The target is phosphoenolpyruvate-dependent sugar phosphotransferase system EIIA 2 from Trichococcus: MLRRTRDLNKLQAAIDNSENSCRSGAIQLFNPDHFYYINEPMTKEDLLQRMVGNLVNDHYAPDTFLASIMEREKLGQTNLNNMLAIPHPMSLMALESVIPVAVIPEGIDWGDGHSVKFVFLLSITKQDYENTDYFYDLLLELMDQTEKQEQILNNPSFNHFMAVIENLTVVS

The starting binder is a 116-residue nanobody, numbered sequentially rather than by an antibody scheme: QLQLVESGGGLVQAGGSMRLSCAASGTLKIREPGWHRQAPGKQRELVAKIRKTKTYYDDSVKGRFTISRDNTKNTVYLQMNSLKVEDTAVYYCAAIASGYDLKQYWGQGTQVTVSS

The two are predicted to dock like this:
């Protein structure tokens, strides 16, 4: 099938282009109107209510979205580590896909002795869910790269967040 | 759910080779399989992992260890060559499953002992 160096190079280039397209699509899930810099004490419940309320007001999520997210939180922790959390509803019920982001330099209590500084609220439609693998890989890269985390925490603007995130998805 | 079961550990002489296997069962796909190890008196540390088509290795094992996967068998491997006494540890299979929760799953561990 792939017998020559040229054929292998063409396959690798196609894989790289497909990965770059998927990463670009995942980055487009971020929206400055749903980006939050939190510089005051706040509970998990208040943060989720604020983020989801704005999603509902912007018609990205149904009125029942917050209840579903809170039901899911009762089933177990949605933090990935002591830095990132990914709250999400019980099912893929978003009306349009967007990923609200909260950056909380002082940290926010996420339950059971865990605190996080980044919250990515998974508001994904059923249609878009099958193409979210690269978004999850992006989250895992951010979780592994402490220096990138610190860059965002030290300058938590949406444009700087996007610049850091784009460098996470660039492959040499 | 996802269950991980390691096999292939045991006693080996320094300079030797050993292959660890991790069989995954359940309905969830593996997004990020990996191997960790914990030597006596030390914290658990990442040895190797696969993220998409890329592999990551701890510097202490680069060139000696190779992580791979067989998606048809839902199995992850760690080929360990040129083993050193310092590689003695309990080796744990780990994986982040695909799915909405991104949960990390762990096996129960397998002992690798490298004798001089």
């Amino acid at each position: 099938m792939l017998r020559r160096t040229r054929d292998l190079n063409k396959l690798q280039a196609a894989i790289d282009n497909s990965e770059n397209s998927c990463r670009s699509g995942a980055i487009q899930l971020f929206n400055p109107d749903h980006f939050y810099y939190i510089n005051e004490p706040m509970t998990k419940e208040d943060l989720l209510q604020r983020m989801v309320g704005n999603l509902v007001n912007d018609h990205y999520a149904p009125d029942t979205f917050l209840a579903s997210i809170m039901e899911r939180e009762k089933l177990g922790q949605t933090n990935l580590n002591n830095m990132l959390a990914i709250p999400h509803p019980m099912s893929l019920m978003a009306l349009e896909s967007v990923i609200p982001v909260a950056v909380i330099p002082e940290g926010i209590d996420w339950g059971d002795g865990h605190s996080v500084k980044f919250v990515f609220l998974l508001s994904i439609t059923k249609q878009d869910y099958e193409n979210t693998d690269y978004f999850y890989d992006l989250l895992l890269e951010l979780m592994d790269q402490t220096e990138k985390q610190e860059q965002i925490l030290n300058n938590p603007s949406f444009n700087h967040f996007m610049a850091v995130i784009e460098n996470l998805t660039v492959v040499s | 759910q996802l269950q991980l079961v390691e096999s292939g550990g045991g006693l080996v002489q320094a300079g030797g080779s050993m292959r660890l296997s991790c069989a995954a069962s359940g309905t969830l796909k593996i997004r990020e399989p990996g191997w960790h190890r914990q030597a006596p008196g030390k914290q658990r540390e990442l040895v190797a992992k696969i993220r998409k088509t890329k592999t990551y290795y701890d510097d202490s094992v680069k060139g000696r260890f190779t992580i791979s996967r067989d998606n048809t068998k839902n199995t992850v491997y760690l080929q360990m060559n040129s083993l050193k006494v310092e590689d003695t540890a309990v080796y744990y299979c780990a994986a982040i499953a695909s799915g909405y929760d991104l949960k990390q799953y762990w096996g129960q561990g397998t002992q690798v002992t490298v004798s001089s």

The target site combines an acidic helical stretch (Asp133, Asp137, Glu141 and Asp144, around Tyr136 and Leu140) with a largely nonpolar loop patch (Leu80, Ile86, His88, Leu92 and Leu122) bordered by Arg72. The binder's CDR1 and CDR2 face the acids, while CDR3 reaches the loops. All structures and binding changes here are computed, not measured.

## Mutant 1: Lys52Gly

Predicted binding improves after Lys52Gly. The CDR2 lysine rests against target Tyr134 and Asp137, whereas glycine only grazes Asp137. Binder Arg31 and Tyr100 also lose hydrogen bonds to the target backbone, so the contacts don't explain the gain. This becomes the working design.

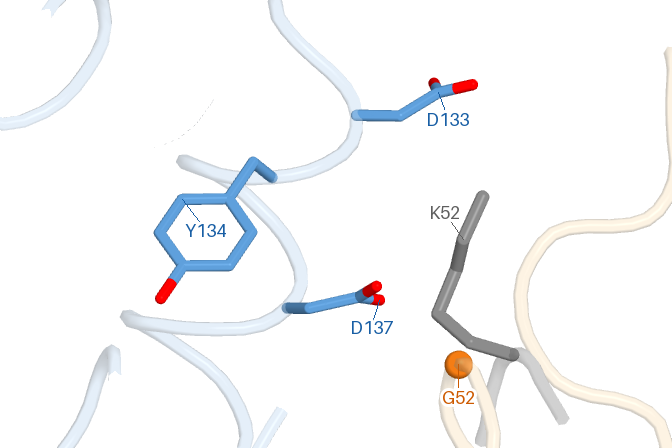
Lys52Gly near target Asp133, Tyr134 and Asp137, with the old side chain gray, the new residue orange and target residues blue. The close-ups each come from a single predicted structure, whose polar contacts are dashed; only those that persist from model to model count as bonds in the text.

## Mutant 2: Arg51Tyr

If Arg51Tyr is introduced, binding is expected to weaken sharply. This CDR2 arginine forms salt bridges with target Glu141 and Asp144 and hydrogen-bonds to the Leu140 backbone. Neutral tyrosine cannot replace those charge pairs, which may be why the mutant has no reliable placement.

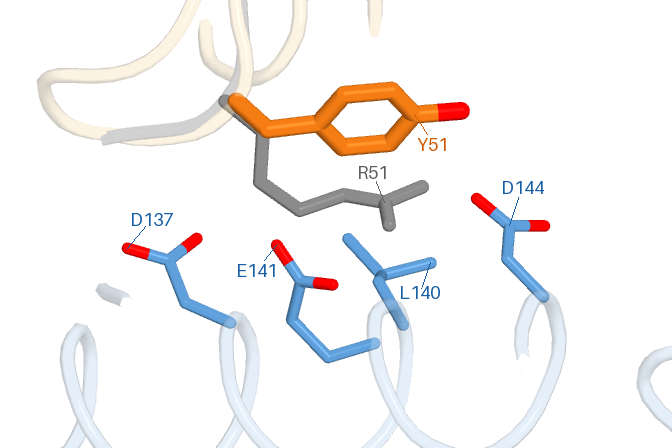
Arg51Tyr overlaid on the working design's pose, beside target Leu140, Glu141 and Asp144.

## Mutant 3: Arg31Val, Thr53Ser, Tyr100Val

With Arg31Val, Thr53Ser and Tyr100Val, modelled recognition is far poorer than in the working design. CDR1's Arg31 normally pairs with target Asp133, and CDR3's Tyr100 nestles against target His88, Leu92, Leu122 and Tyr129. CDR2's Thr53 makes no lasting contact, so the valines are likelier culprits, though the mutant's pose is uncertain.

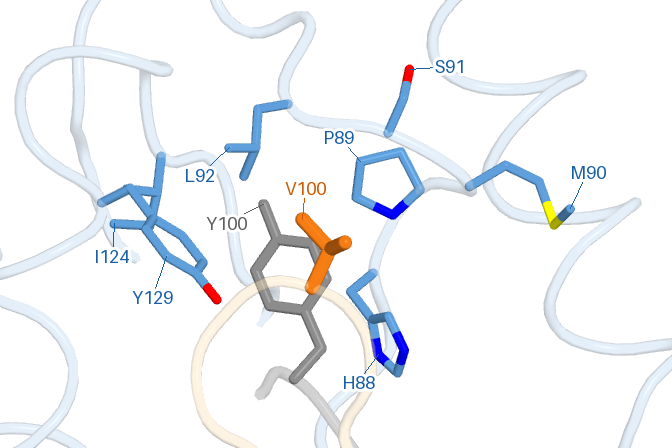
Tyr100Val among target His88, Leu92 and Tyr129.

## Mutant 4: Arg31Phe

The predicted change for Arg31Phe is a large decrease in binding. Besides pairing with target Asp133, the arginine lies against target Tyr136. Phenylalanine could plausibly supply packing but not charge, and no convincing complex emerges.

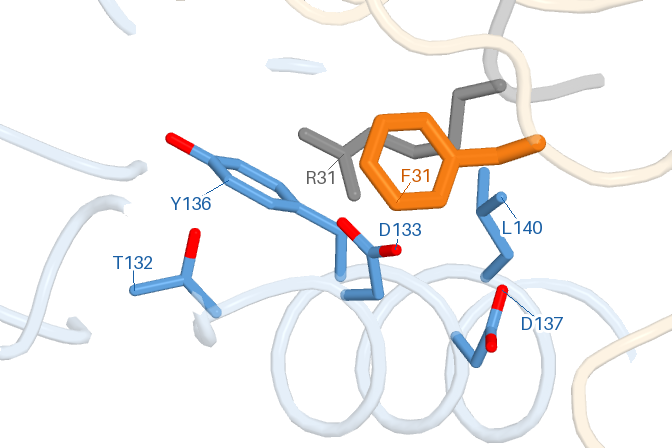
Arg31Phe beside target Asp133, Tyr136 and Asp137.

## Mutant 5: Asp101Asn

Computed binding deteriorates after Asp101Asn. The CDR3 aspartate forms a salt bridge with target Arg72. Asparagine has a similar shape but no charge, so it probably gives up that bridge without adding useful packing. Its own contacts cannot be assigned reliably.

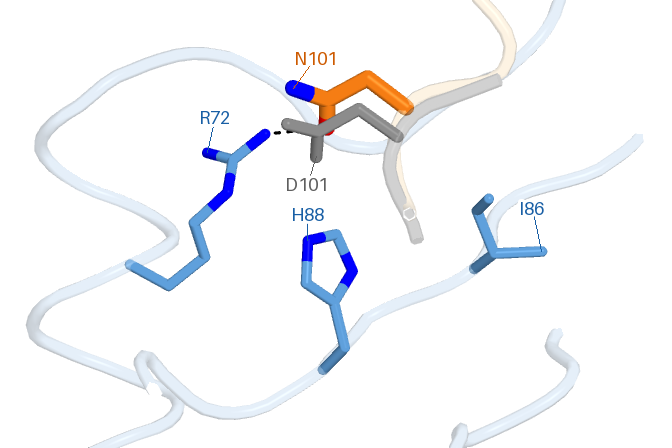
Asp101Asn near target Arg72, Ile86 and His88.

## Mutant 6: Asp101Pro

If Asp101Pro goes in instead, predicted binding stays about the same. Proline trades the bridge to target Arg72 for packing against Ile86, His88 and Tyr136. Binder Lys29 and Arg31 gain salt bridges, while binder Tyr56 loses its hydrogen bond to target Glu141. The gains and losses seem to cancel, and the working design keeps aspartate.

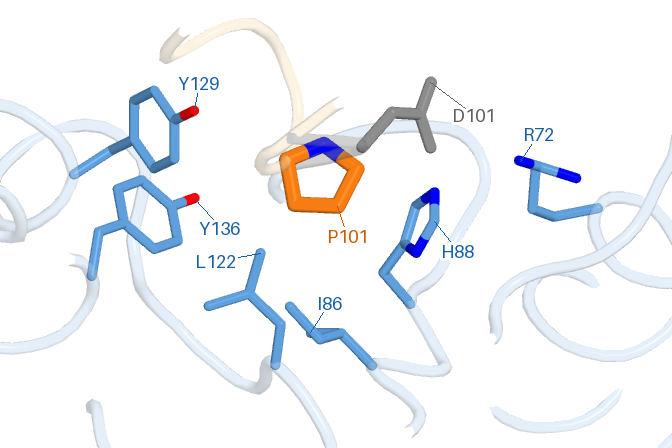
Asp101Pro with target Arg72, Ile86, His88 and Tyr136.

## Mutant 7: Arg31Tyr

In the Arg31Tyr mutant, predicted recognition is much poorer, with no dependable pose. Tyrosine adds a hydroxyl to the ring already tried here, but that apparently cannot substitute for a positive charge facing target Asp133.

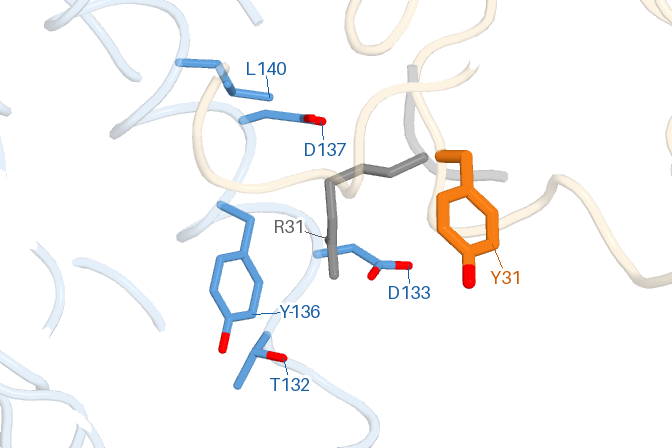
Arg31Tyr overlaid on the working design's pose, near target Asp133 and Tyr136.

## Mutant 8: Gly99Leu, Asp101Glu, Leu102Trp

Gly99Leu, Asp101Glu and Leu102Trp together bring a large decrease in computed binding. In the working design's CDR3, the Gly99 backbone hydrogen-bonds to target Tyr129, Asp101 pairs with target Arg72, and Leu102 sits against target Leu80 and Tyr136. Enlarging all three may crowd the loop, but the pose is unresolved and no single mutation can be blamed.

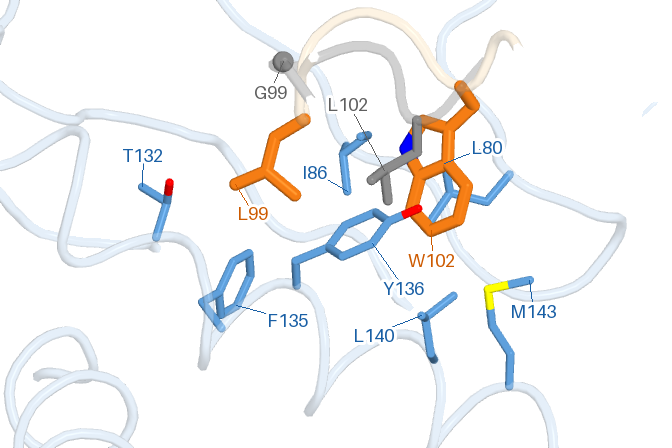
Leu102Trp and Gly99Leu amid target Leu80, Ile86 and Tyr136.

## Mutant 9: Arg51Ser

Modelled binding deteriorates badly after Arg51Ser, and the binder cannot be placed with confidence. A small polar residue fares as poorly as bulky tyrosine, suggesting that what matters is arginine's charge and its reach toward target Glu141 and Asp144.

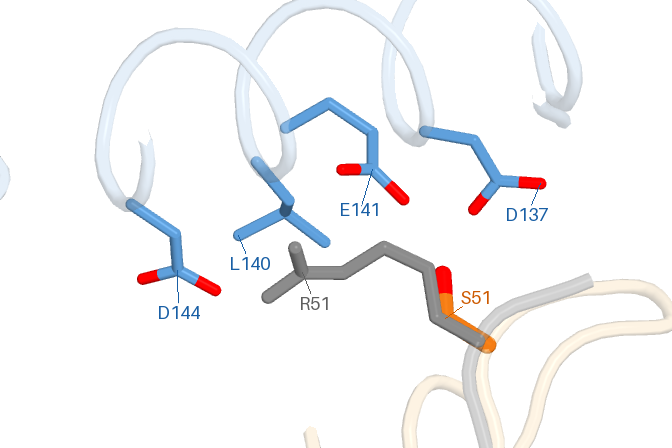
Arg51Ser overlaid on the working design's pose, facing target Glu141 and Asp144.

## Mutant 10: Lys49His, Arg51Val, Tyr100Leu

If Lys49His, Arg51Val and Tyr100Leu are combined, binding is predicted to weaken greatly. Binder Lys49 and Arg51 both pair with target Asp144, so CDR2 presumably loses much of its attraction to the helix, just as CDR3 loses an aromatic ring. No trustworthy pose results, and the effects cannot be separated.

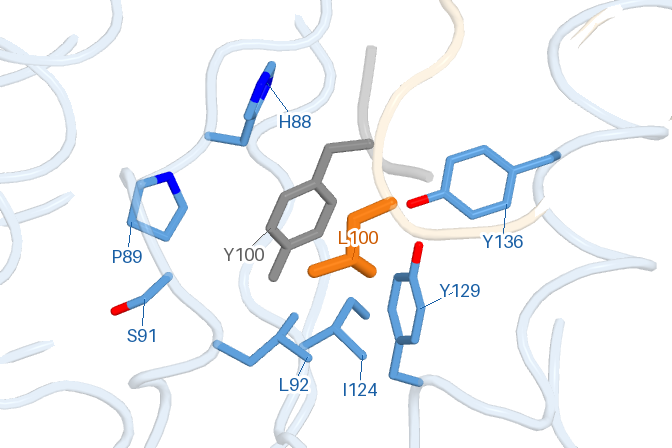
Tyr100Leu overlaid on the working design's pose, near target His88, Leu92 and Tyr129.

## Mutant 11: Arg31Ile

In the Arg31Ile mutant, computed recognition is poorer than in the working design. Isoleucine cannot pair with target Asp133 either. The penalty is milder than with the aromatics, but without a settled pose the contacts cannot say why.

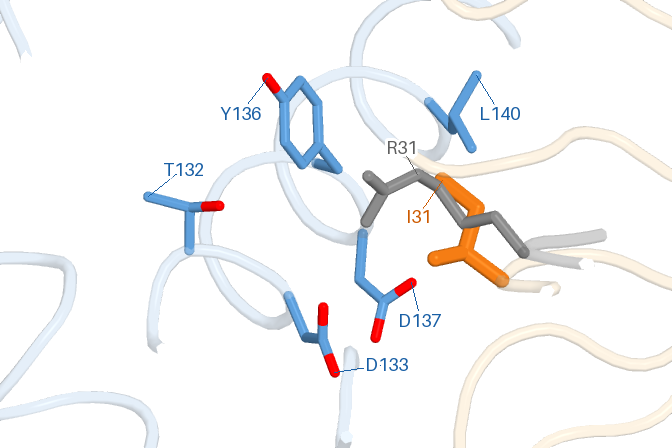
Arg31Ile beside target Asp133, Tyr136 and Leu140.

## Mutant 12: Arg51Ser, Gly99Ser, Tyr100Lys

The predicted change for Arg51Ser, Gly99Ser and Tyr100Lys is a steep decrease in binding, leaving the pose in doubt. Arg51Ser is very costly alone, so this says little about the CDR3 mutations, although lysine seems a poor match for target Leu92 and Leu122.

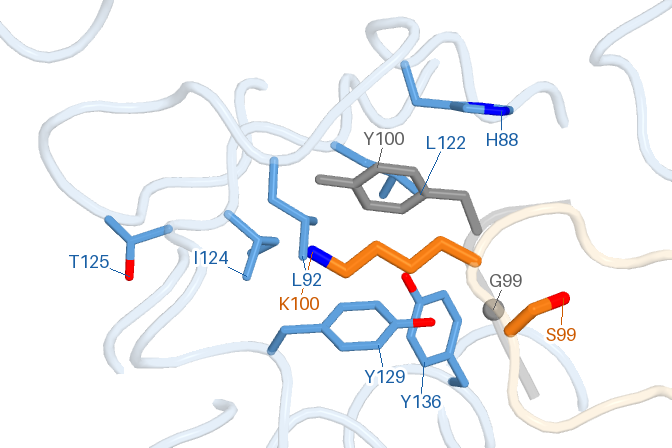
Tyr100Lys and Gly99Ser overlaid on the working design's pose, with target Leu92, Leu122 and Tyr129.

## Mutant 13: Asp101Glu

Predicted binding improves greatly after Asp101Glu alone. Glutamate keeps the salt bridge to target Arg72 and also hydrogen-bonds to and rests against His88. Its extra methylene probably lets it combine charge pairing, as with aspartate, and packing, as with proline.

Elsewhere, binder Lys29 gains a bridge to target Asp133 and binder Arg31 one to Asp137, while binder Tyr56 loses its hydrogen bond. The proline mutant shares those shifts, which points to glutamate's own contacts as the difference. Mutant 8 evidently masks a helpful mutation, which now joins Lys52Gly in the working design.

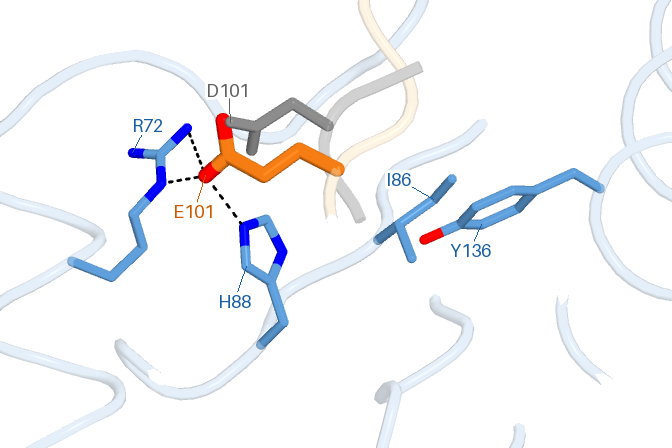
Asp101Glu with target Arg72, Ile86 and His88.

## Mutant 14: Arg31Met, Glu101Asp, Lys103Ala

If Arg31Met, Glu101Asp and Lys103Ala are introduced, modelled binding weakens sharply. Methionine only brushes the helix, losing the bridges to target Asp133 and Asp137. Aspartate keeps the polar contacts with target Arg72 and His88 but loses the packing. Removing CDR3's Lys103 should ease repulsion from target Arg72, yet any benefit is outweighed.

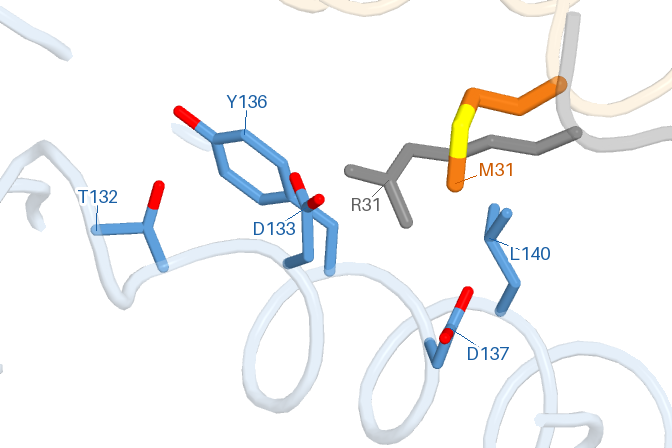
Arg31Met near target Asp133, Tyr136 and Asp137.

## Mutant 15: Gly52Trp, Tyr100Val, Glu101Tyr

With Gly52Trp, Tyr100Val and Glu101Tyr, predicted recognition is far poorer than in the working design. The new Tyr101 takes over Tyr100's place against target His88, Pro89, Ser91, Leu92 and Leu122, but the bridge to Arg72 is gone. Trp52 leans on target Ser172, which glycine only grazes. Refilling the aromatic site is apparently not enough in this combination.

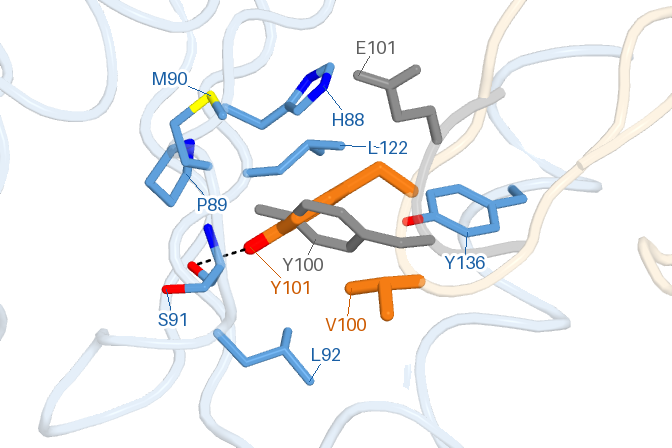
Tyr100Val and Glu101Tyr among target His88, Leu92 and Leu122.

## Mutant 16: Arg31His, Tyr56Ile, Gln104Glu

Arg31His, Tyr56Ile and Gln104Glu give a large decrease in computed binding, with no credible placement. Binder Tyr56 and Gln104 only skim target Asp144 and Leu80, respectively. Suspicion therefore falls on histidine, which is shorter than arginine, mostly neutral, and unlikely to bridge target Asp133 and Asp137.

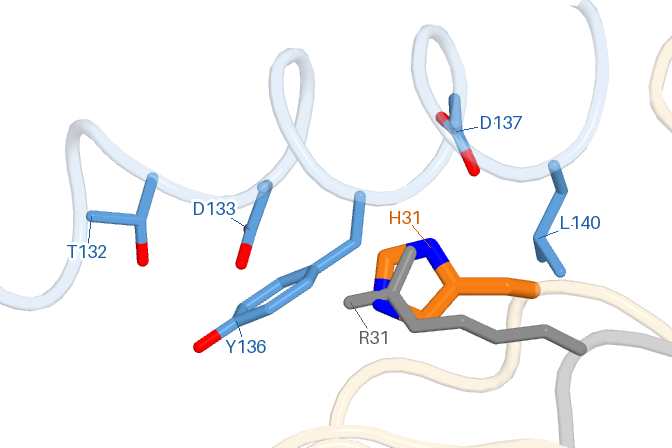
Arg31His beside target Asp133, Tyr136 and Asp137.

## Mutant 17: Pro33Met, Tyr56Ile, Gln104Glu

Predicted binding improves after Pro33Met, Tyr56Ile and Gln104Glu, and all three are kept. CDR2's Ile56 now sits against target Asp144, CDR1's Met33 makes no lasting contact, and CDR3's Glu104 still only skims target Leu80. Binder Arg51 loses its packing against target Glu141 but keeps the salt bridge. No single mutation can be credited, though the result further implicates Arg31His in mutant 16.

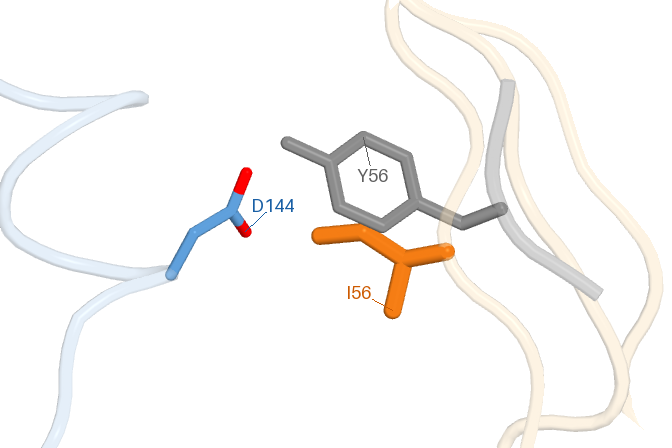
Tyr56Ile next to target Asp144.

## What this target wants

The best design carries Pro33Met, Lys52Gly, Tyr56Ile, Asp101Glu and Gln104Glu. Its interface is modelled confidently, and it is predicted to bind far better than the start: QLQLVESGGGLVQAGGSMRLSCAASGTLKIREMGWHRQAPGKQRELVAKIRGTKTIYDDSVKGRFTISRDNTKNTVYLQMNSLKVEDTAVYYCAAIASGYELKEYWGQGTQVTVSS

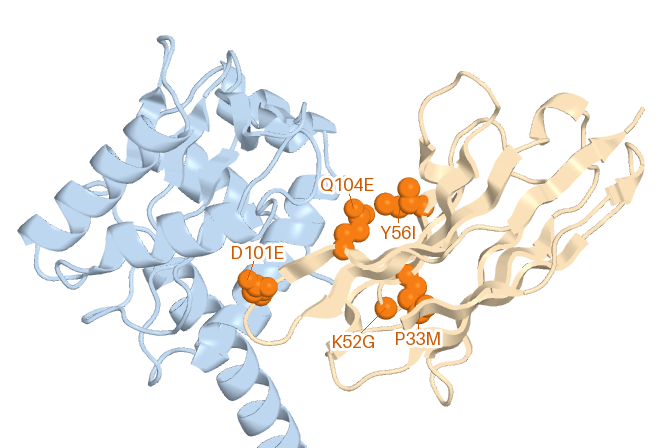
The final complex, with the target pale blue, the binder pale orange and side chains that differ from the start as orange spheres.

Along the acidic helix, the predictions favor long, positive side chains. Binder Arg31 pairs with target Asp133 and Asp137, and binder Arg51 with target Glu141 and Asp144, supported by binder Lys29, Lys49 and Lys54. Charge is not useful everywhere, however, since glycine is preferred to lysine at binder position 52.

In CDR3, they favor Glu101, which reaches both target Arg72 and His88. Small Gly99, aromatic Tyr100 and aliphatic Leu102 look worth keeping, although they are only changed in combinations. For predicted affinity, avoid neutral replacements for binder Arg31 or Arg51, a residue at 101 that offers neither negative charge nor packing, and enlarging several CDR3 residues at once.